Interviewer: The target is a putative antibiotic biosynthesis monooxygenase from bacteria.

Target sequence: MIVMIVVRITLNVRAEKQMELLQTLLSLIEPVKKEKGCKSYAIFCDIKDKNSFCIMEEWTTQKDLNRHLKSLRFGVLLGTKPLLQKPPIVRIHTKAGVQGMAAVEEARAQGGE

Starting minibinder sequence: MKYDFSSPKDRKKALKEAKKMLKELKKSPGYDEDAEFYSNLIDQYEEEGDSDKNILRHLYNIVKYMYEDYKKEKEAQ

Modelled complex:
């Protein structure tokens, strides 16, 4: 199976909000894994920094990723910002190169278009 | 916990409260962009007919957290 796109998301949570972030992220795993084109969805926590979380996503096609980026569940992920020390960091790795949050914002602004 | 998110009635109450808090936050510099983002998420939740209690609990908790933070900052001034 060829994985076309890898998404890496870094979340630095406020110390007192770790459990709320974790509960939210855990609730996203099964719904996102059921989305068309999702090949993996995994959550990691830095062993030496319990405030640092990373989400790794693998997607088959740009079309399926764009649908995910527009989804309520990706919006919920971005919406964890008030729990964080700094804004979410998103990196999208495709054959064409690396994109960041601007690509996410563009995809979400297009809505159903 | 103020609401039982397994209850459809409590989910409706939580949504109404969240919208009320967001209306006030949208008028407040420093909170208006986040409040607009969350208003759009709530609209999307309702439009999709989503009944996922975990999503709604998250949406409500974050809006409440922002509102409480807003109130603390307002009182400190």
């Amino acid at each position: 199976m060829i994985v076309m796109i890898v998404v890496r998301i870094t979340l630095n949570v406020r110390a007192e909000k770790q459990m709320e972030l974790l509960q939210t992220l855990l609730s996203l795993i099964e719904p996102v894994k059921k989305e068309k084109g999702c090949k993996s969805y995994a959550i990691f926590c830095d062993i030496k920094d319990k405030n640092s979380f990373c989400i790794m996503e693998e997607w088959t096609t740009q079309k399926d990723l764009n649908r995910h980026l527009k989804s309520l569940r990706f919006g919920v992920l971005l919406g964890t910002k008030p729990l964080l020390q700094k804004p979410p960091i998103v990196r999208i790795h495709t054959k064409a190169g690396v994109q960041g949050m601007a690509a996410v914002e563009e995809a979400r602004a297009q809505g159903g278009e | 916990m103020k609401y039982d998110f397994s209850s459809p009635k409590d989910r409706k109450k939580a949504l109404k409260e969240a919208k009320k808090m967001l209306k006030e936050l949208k008028k407040s510099p420093g909170y208006d962009e986040d409040a607009e983002f969350y208003s759009n998420l709530i609209d999307q939740y309702e439009e999709e007919g989503d009944s996922d209690k975990n999503i709604l609990r998250h949406l409500y908790n974050i809006v409440k957290y922002m509102y409480e933070d807003y109130k603390k900052e307002k009182e400190a001034q």

Designer: Every structure and binding outcome here comes from computation, not from experimental measurement.

Interviewer: What does F37W+I55A do to the binder?

Designer: It ranks far lower than the starting sequence. On helix 2, W37 keeps phenylalanine's contacts with target G75 and L78. On helix 3, I55 rests against target L72, R73 and V76, but alanine reaches only L72, and the salt bridge from binder D50 to target R73 disappears. Lost hydrophobic packing is a plausible cause, though the substitutions are not separated.

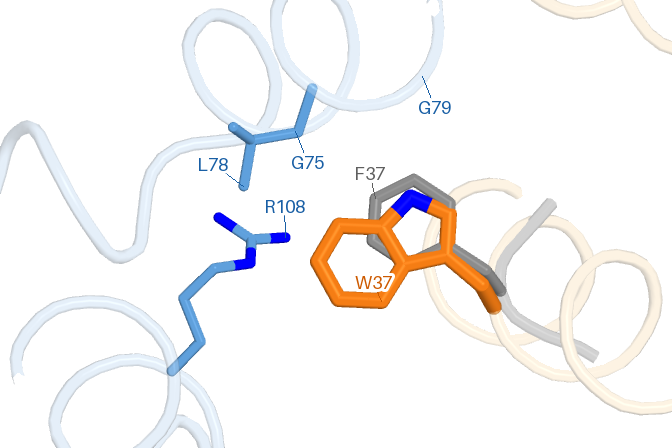
F37W near target G75, L78, G79 and R108, with the old side chain gray, the new one orange and target residues blue. Throughout, dashed lines are the polar contacts of just the one model drawn; the description keeps to bonds found in a majority of the models.

Interviewer: And I55F?

Designer: It is predicted to bind much more weakly. The ring keeps target L72 and R73 but trades V76 for L28, while the binder's loop residues D50 and D52 lose their salt bridges to R73. I infer that the added bulk fits poorly and disturbs the loop.

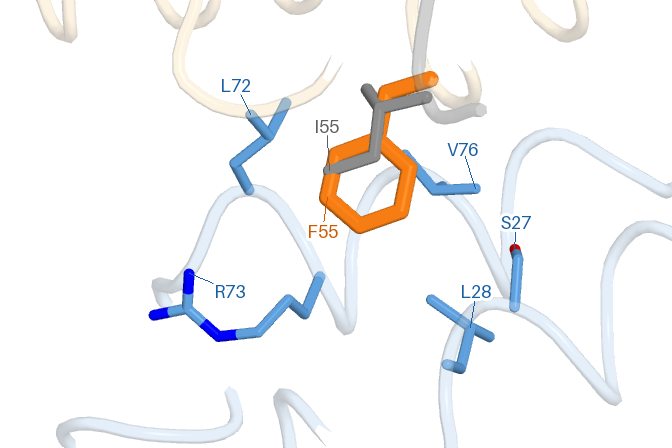
I55F with target S27, L28, L72, R73 and V76.

Interviewer: What about E48H, on helix 2?

Designer: That is expected to reduce affinity. E48 only grazes target L72, and histidine has no lasting contact. The effect may be indirect: binder Q44 loses its hydrogen bond to the target K70 backbone, and binder D50 lets go of target L72 and R73.

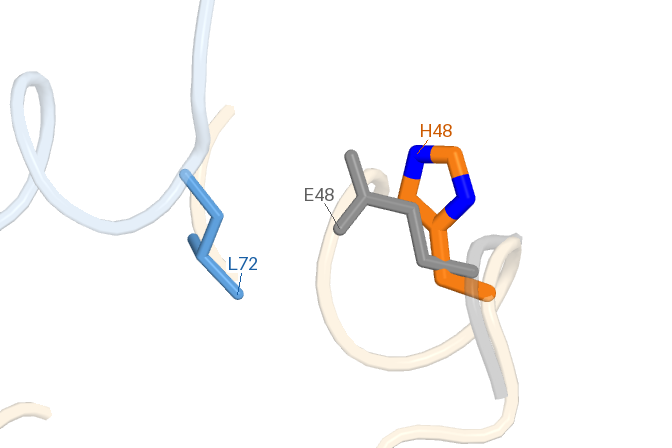
E48H beside target L72.

Interviewer: How does F37L fare?

Designer: It ranks lower. Phenylalanine lies against target G75 and L78, whereas leucine just skims L78 and G79. Glycines leave a helix's backbone exposed, and a broad ring probably covers that shallow surface better.

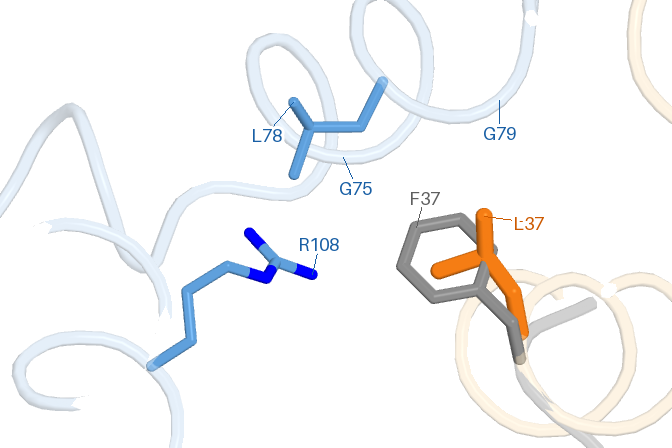
F37L with target G75, L78, G79 and R108.

Interviewer: What happens with N61S?

Designer: It ranks about the same, so the parent sequence stays. N61, on helix 3, hydrogen-bonds to target E20, which the shorter serine hardly reaches. That bond seems to contribute little.

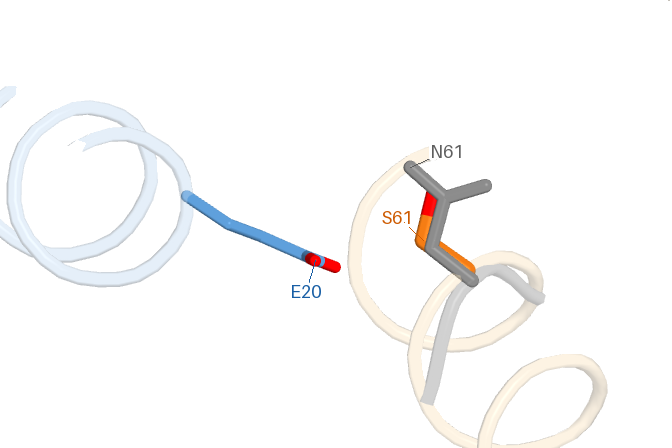
N61S beside target E20.

Interviewer: And its neighbor, I62T?

Designer: This is predicted to strengthen binding, and it becomes the parent sequence. Isoleucine touches target P82 and L83; threonine keeps only P82, while binder D34 now nestles against target K81. A smaller, still beta-branched side chain may let the helices settle closer, but the contacts do not fully explain the gain.

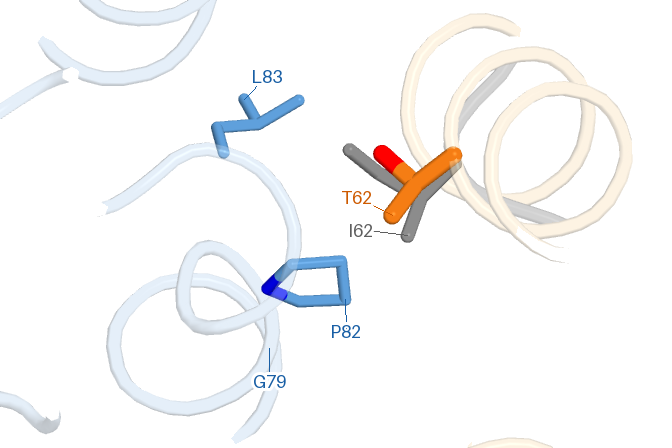
I62T with target G79, P82 and L83.

Interviewer: What does Q44M+D52Y do?

Designer: It ranks far below the new parent sequence. Q44 normally hydrogen-bonds to the target K70 backbone and touches L72, and D52 pairs with target R73. Methionine cannot donate that hydrogen bond and tyrosine lacks the charge. The variant has no reliable predicted binding position, so its contacts are unknown, and either substitution could be responsible.

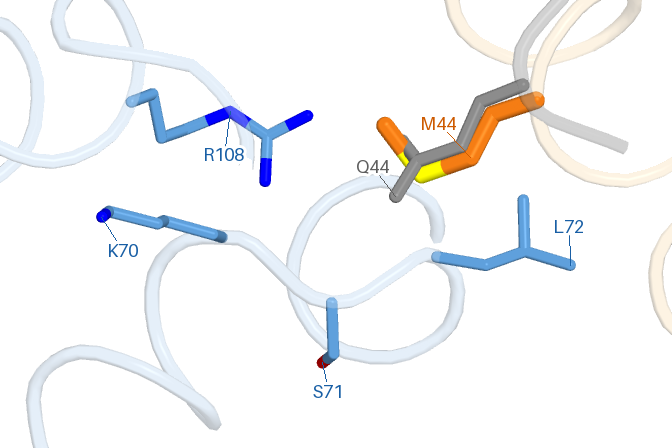
Q44M, laid onto the parent sequence's pose, with target K70, S71, L72 and R108.

Interviewer: How about F37L+L59I?

Designer: The pair is predicted to destabilize the complex. Leucine at 37 only brushes target G75, L78 and G79, which the ring covers. Position 59, on helix 3, makes no persistent target contact either way. The result is consistent with F37L alone.

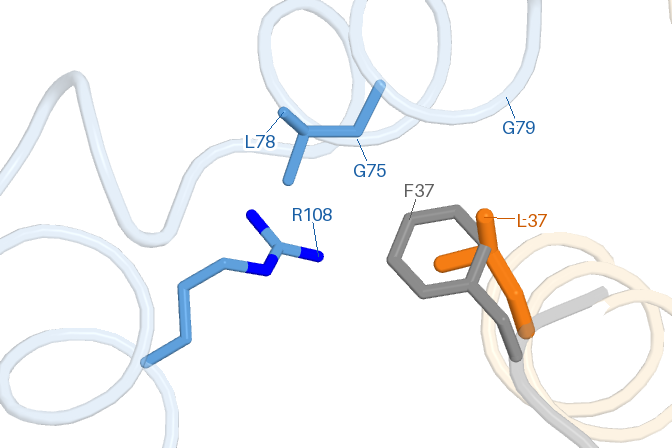
F37L with target G75, L78, G79 and R108.

Interviewer: And D34N+M66I?

Designer: This variant is predicted to bind more weakly. D34, on helix 2, lies against target K81 and forms a salt bridge with it; neutral asparagine loses both interactions. On helix 3, isoleucine preserves methionine's contact with target P82. The missing charge is the likelier cause, though it is not isolated.

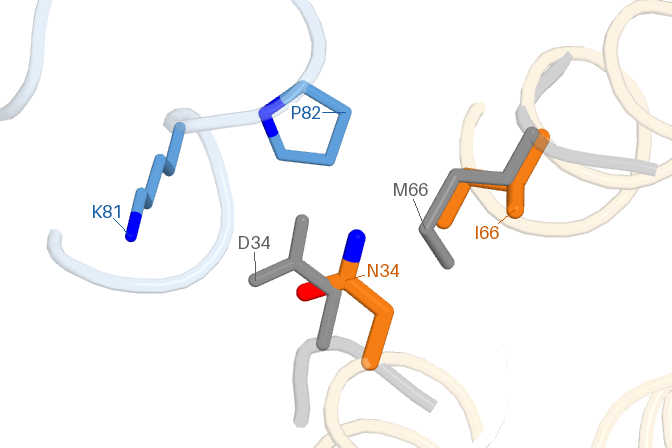
D34N+M66I with target K81 and P82.

Interviewer: What comes of E48Y+D50L?

Designer: It is expected to reduce affinity sharply. Y48 has no stable target contact, and L50 gives up aspartate's salt bridge to target R73 while scarcely reaching L72. Binder D52 and I55 also lose R73, and binder Q44 loses its backbone hydrogen bond. Together, these greasier side chains appear to unravel a polar network.

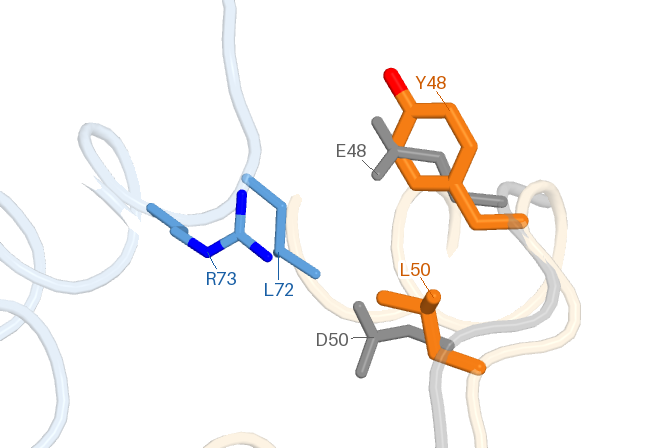
E48Y+D50L with target L72 and R73.

Interviewer: What about D52E?

Designer: It ranks lower. Glutamate keeps the charge, yet loses the salt bridge to target R73 and merely grazes S27. Binder D50 and I55 lose R73 as well. This suggests that the loop needs aspartate's short reach as well as its charge.

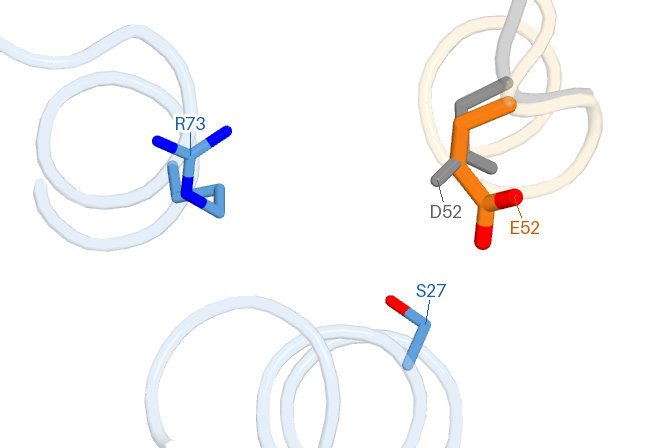
D52E with target S27 and R73.

Interviewer: And H58N, on helix 3?

Designer: It is predicted to weaken binding. Histidine hydrogen-bonds to target T24 and sits against T24, V76 and T80. Asparagine keeps the bond and adds another to target S27, but loses T80, while binder I55 loses target V76. The extra hydrogen bond apparently cannot replace the ring's packing.

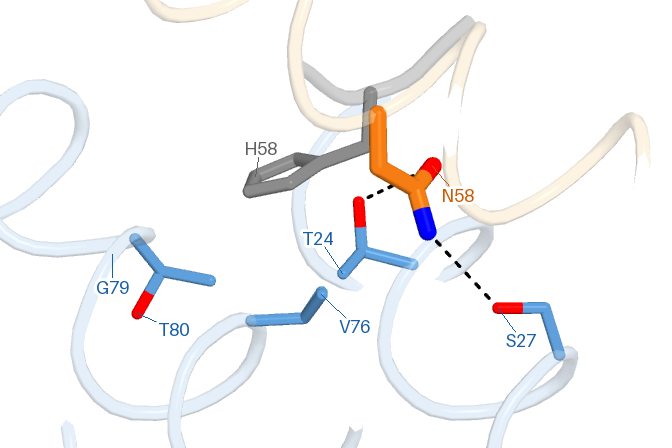
H58N with target T24, S27, V76, G79 and T80.

Interviewer: How does F37L+I55V compare?

Designer: It is predicted to destabilize the complex substantially. L37 again just skims target L78 and G79, and valine, a carbon smaller than isoleucine, holds target L72 but loses R73 and V76. The drop exceeds that of the earlier F37L variants, suggesting that shortening position 55 adds its own cost.

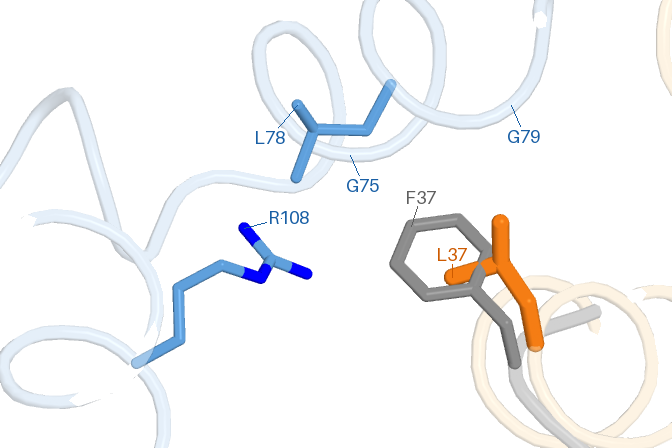
F37L with target G75, L78, G79 and R108.

Interviewer: What does I55D+Y65R give?

Designer: A variant that ranks far lower. D55 forms a salt bridge with target R73 but loses V76, and binder D50 loses its own bridge. On helix 3, Y65 lies across target K17, P82 and L83; arginine abandons that packing and pairs with target E20, close to the like charge of K17. The new ion pairs seem poor compensation for the lost packing.

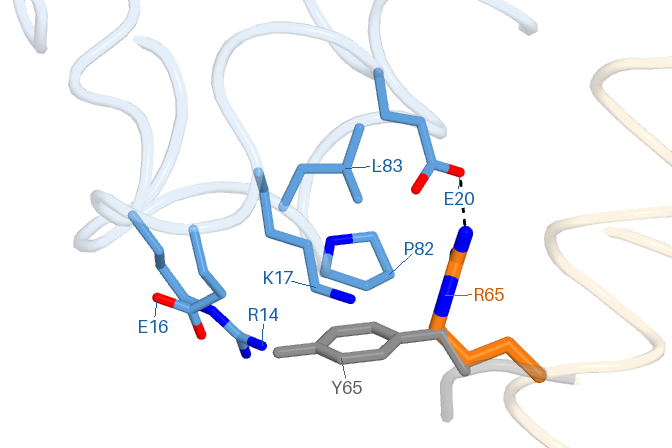
Y65R with target R14, E16, K17, E20, P82 and L83.

Interviewer: And E48F+H58L?

Designer: It is predicted to bind far more weakly. No trustworthy bound arrangement emerges, so I cannot describe new contacts. Leucine cannot make histidine's hydrogen bond to target T24, and phenylalanine removes a charge near target L72. Other single substitutions at both positions rank lower, so both may contribute.

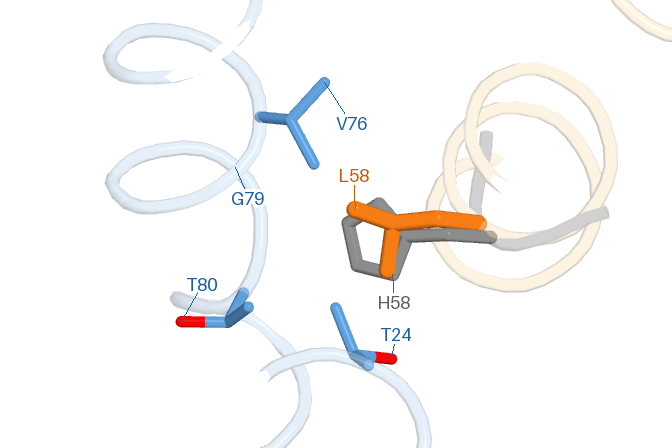
H58L with target T24, V76, G79 and T80.

Interviewer: What happens with I55L?

Designer: It is expected to reduce affinity. Leucine still touches target L72, R73 and V76, but binder N54 loses target S27 and binder H58 loses target T80. With size unchanged, the different branching may nudge helix 3 out of place.

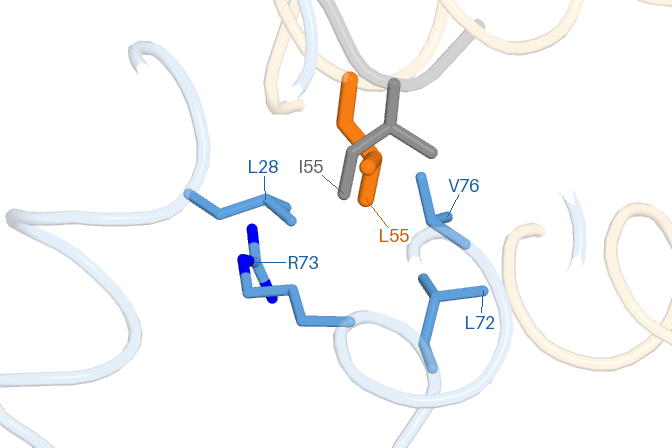
I55L with target L28, L72, R73 and V76.

Interviewer: How about Y38Q+D69Q?

Designer: The pair is expected to enhance affinity and joins I62T in the parent sequence. On helix 2, glutamine keeps tyrosine's hydrogen bond to the target G79 backbone without the ring's packing. Position 69, on helix 3, has no sustained target contact before or after. Elsewhere, binder Y65 gains contact with target R14 and a hydrogen bond to E16, and binder R57 regains a salt bridge to target E20. Those gains may explain the result, but neither substitution can take the credit alone.

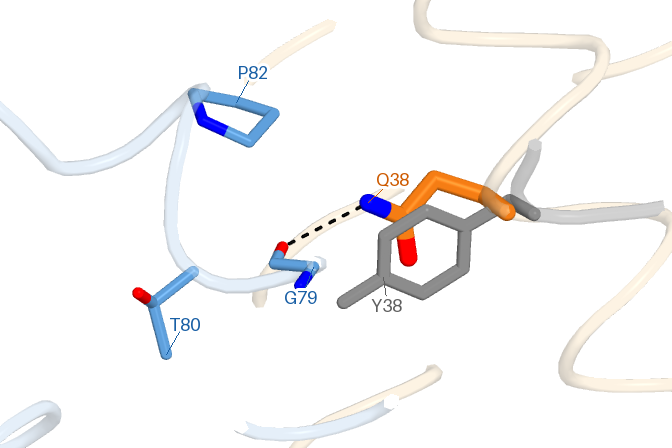
Y38Q with target G79, T80 and P82.

Interviewer: What does F37A+N61P do?

Designer: It ranks below that parent sequence. Alanine leaves target G75, L78 and G79 uncovered. Proline loses the hydrogen bond to target E20 and may strain helix 3. Binder Q44 and H58 find new hydrogen bonds, to target R108 and S27 respectively, but these apparently do not offset the losses, which include binder D50's bridge to target R73.

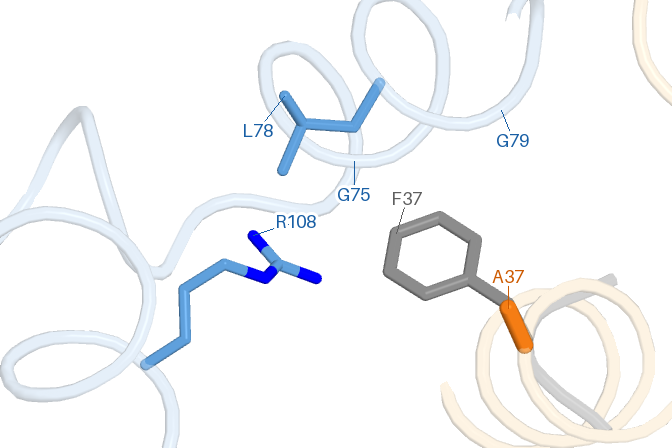
F37A with target G75, L78, G79 and R108.

Interviewer: And L41I+Y45R?

Designer: Predicted binding is essentially unchanged, so the parent sequence stays. Both positions are on helix 2. Isoleucine meets target G75 as leucine does, and arginine takes over tyrosine's contact with target L72, perhaps through its aliphatic stem.

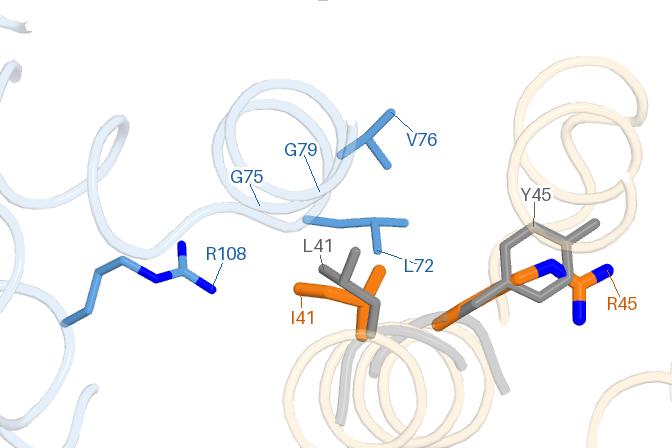
L41I+Y45R with target L72, G75, V76, G79 and R108.

Interviewer: Which design ranks highest overall?

Designer: The one carrying Y38Q+I62T+D69Q, which ranks far higher than the start and has a confidently predicted interface.

Final sequence: MKYDFSSPKDRKKALKEAKKMLKELKKSPGYDEDAEFQSNLIDQYEEEGDSDKNILRHLYNTVKYMYEQYKKEKEAQ

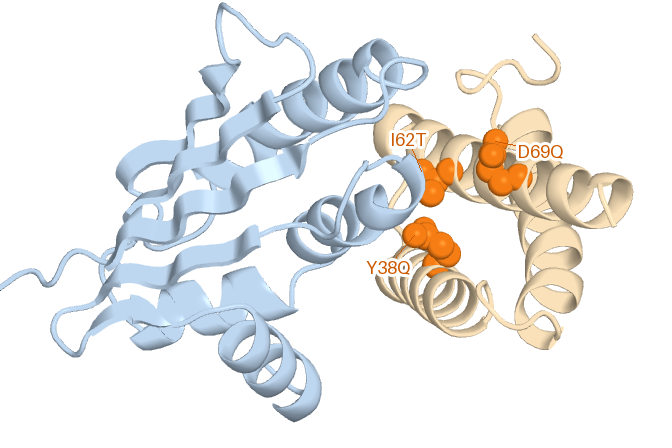
The whole final complex, with the target pale blue, the binder pale orange and side chains that differ from the start as orange spheres.

Interviewer: What does this target want from a binder?

Designer: The predictions favor closely fitted packing along the target's stretch from L72 to L83. That means phenylalanine at binder position 37, over target G75, L78 and G79, and isoleucine at 55, against target V76. Histidine at 58 combines packing with a hydrogen bond to target T24. Threonine is preferred to isoleucine at 62, beside target P82.

They also favor short acidic side chains at binder 50 and 52, facing target R73. Less certainly, since the evidence comes from paired substitutions, they support binder D34 opposite target K81, the aromatic Y65, and glutamines at 38 and 44 bonding to the target backbone. Binder positions 41, 45 and 61 tolerate some change.

The changes they disfavor are shrinking 37, resizing or reshaping 55, replacing 58's ring with asparagine, putting rings at 48, and lengthening or neutralizing the loop's aspartates. An added hydrogen bond or salt bridge is no guarantee of tighter predicted binding when it comes at the expense of packing.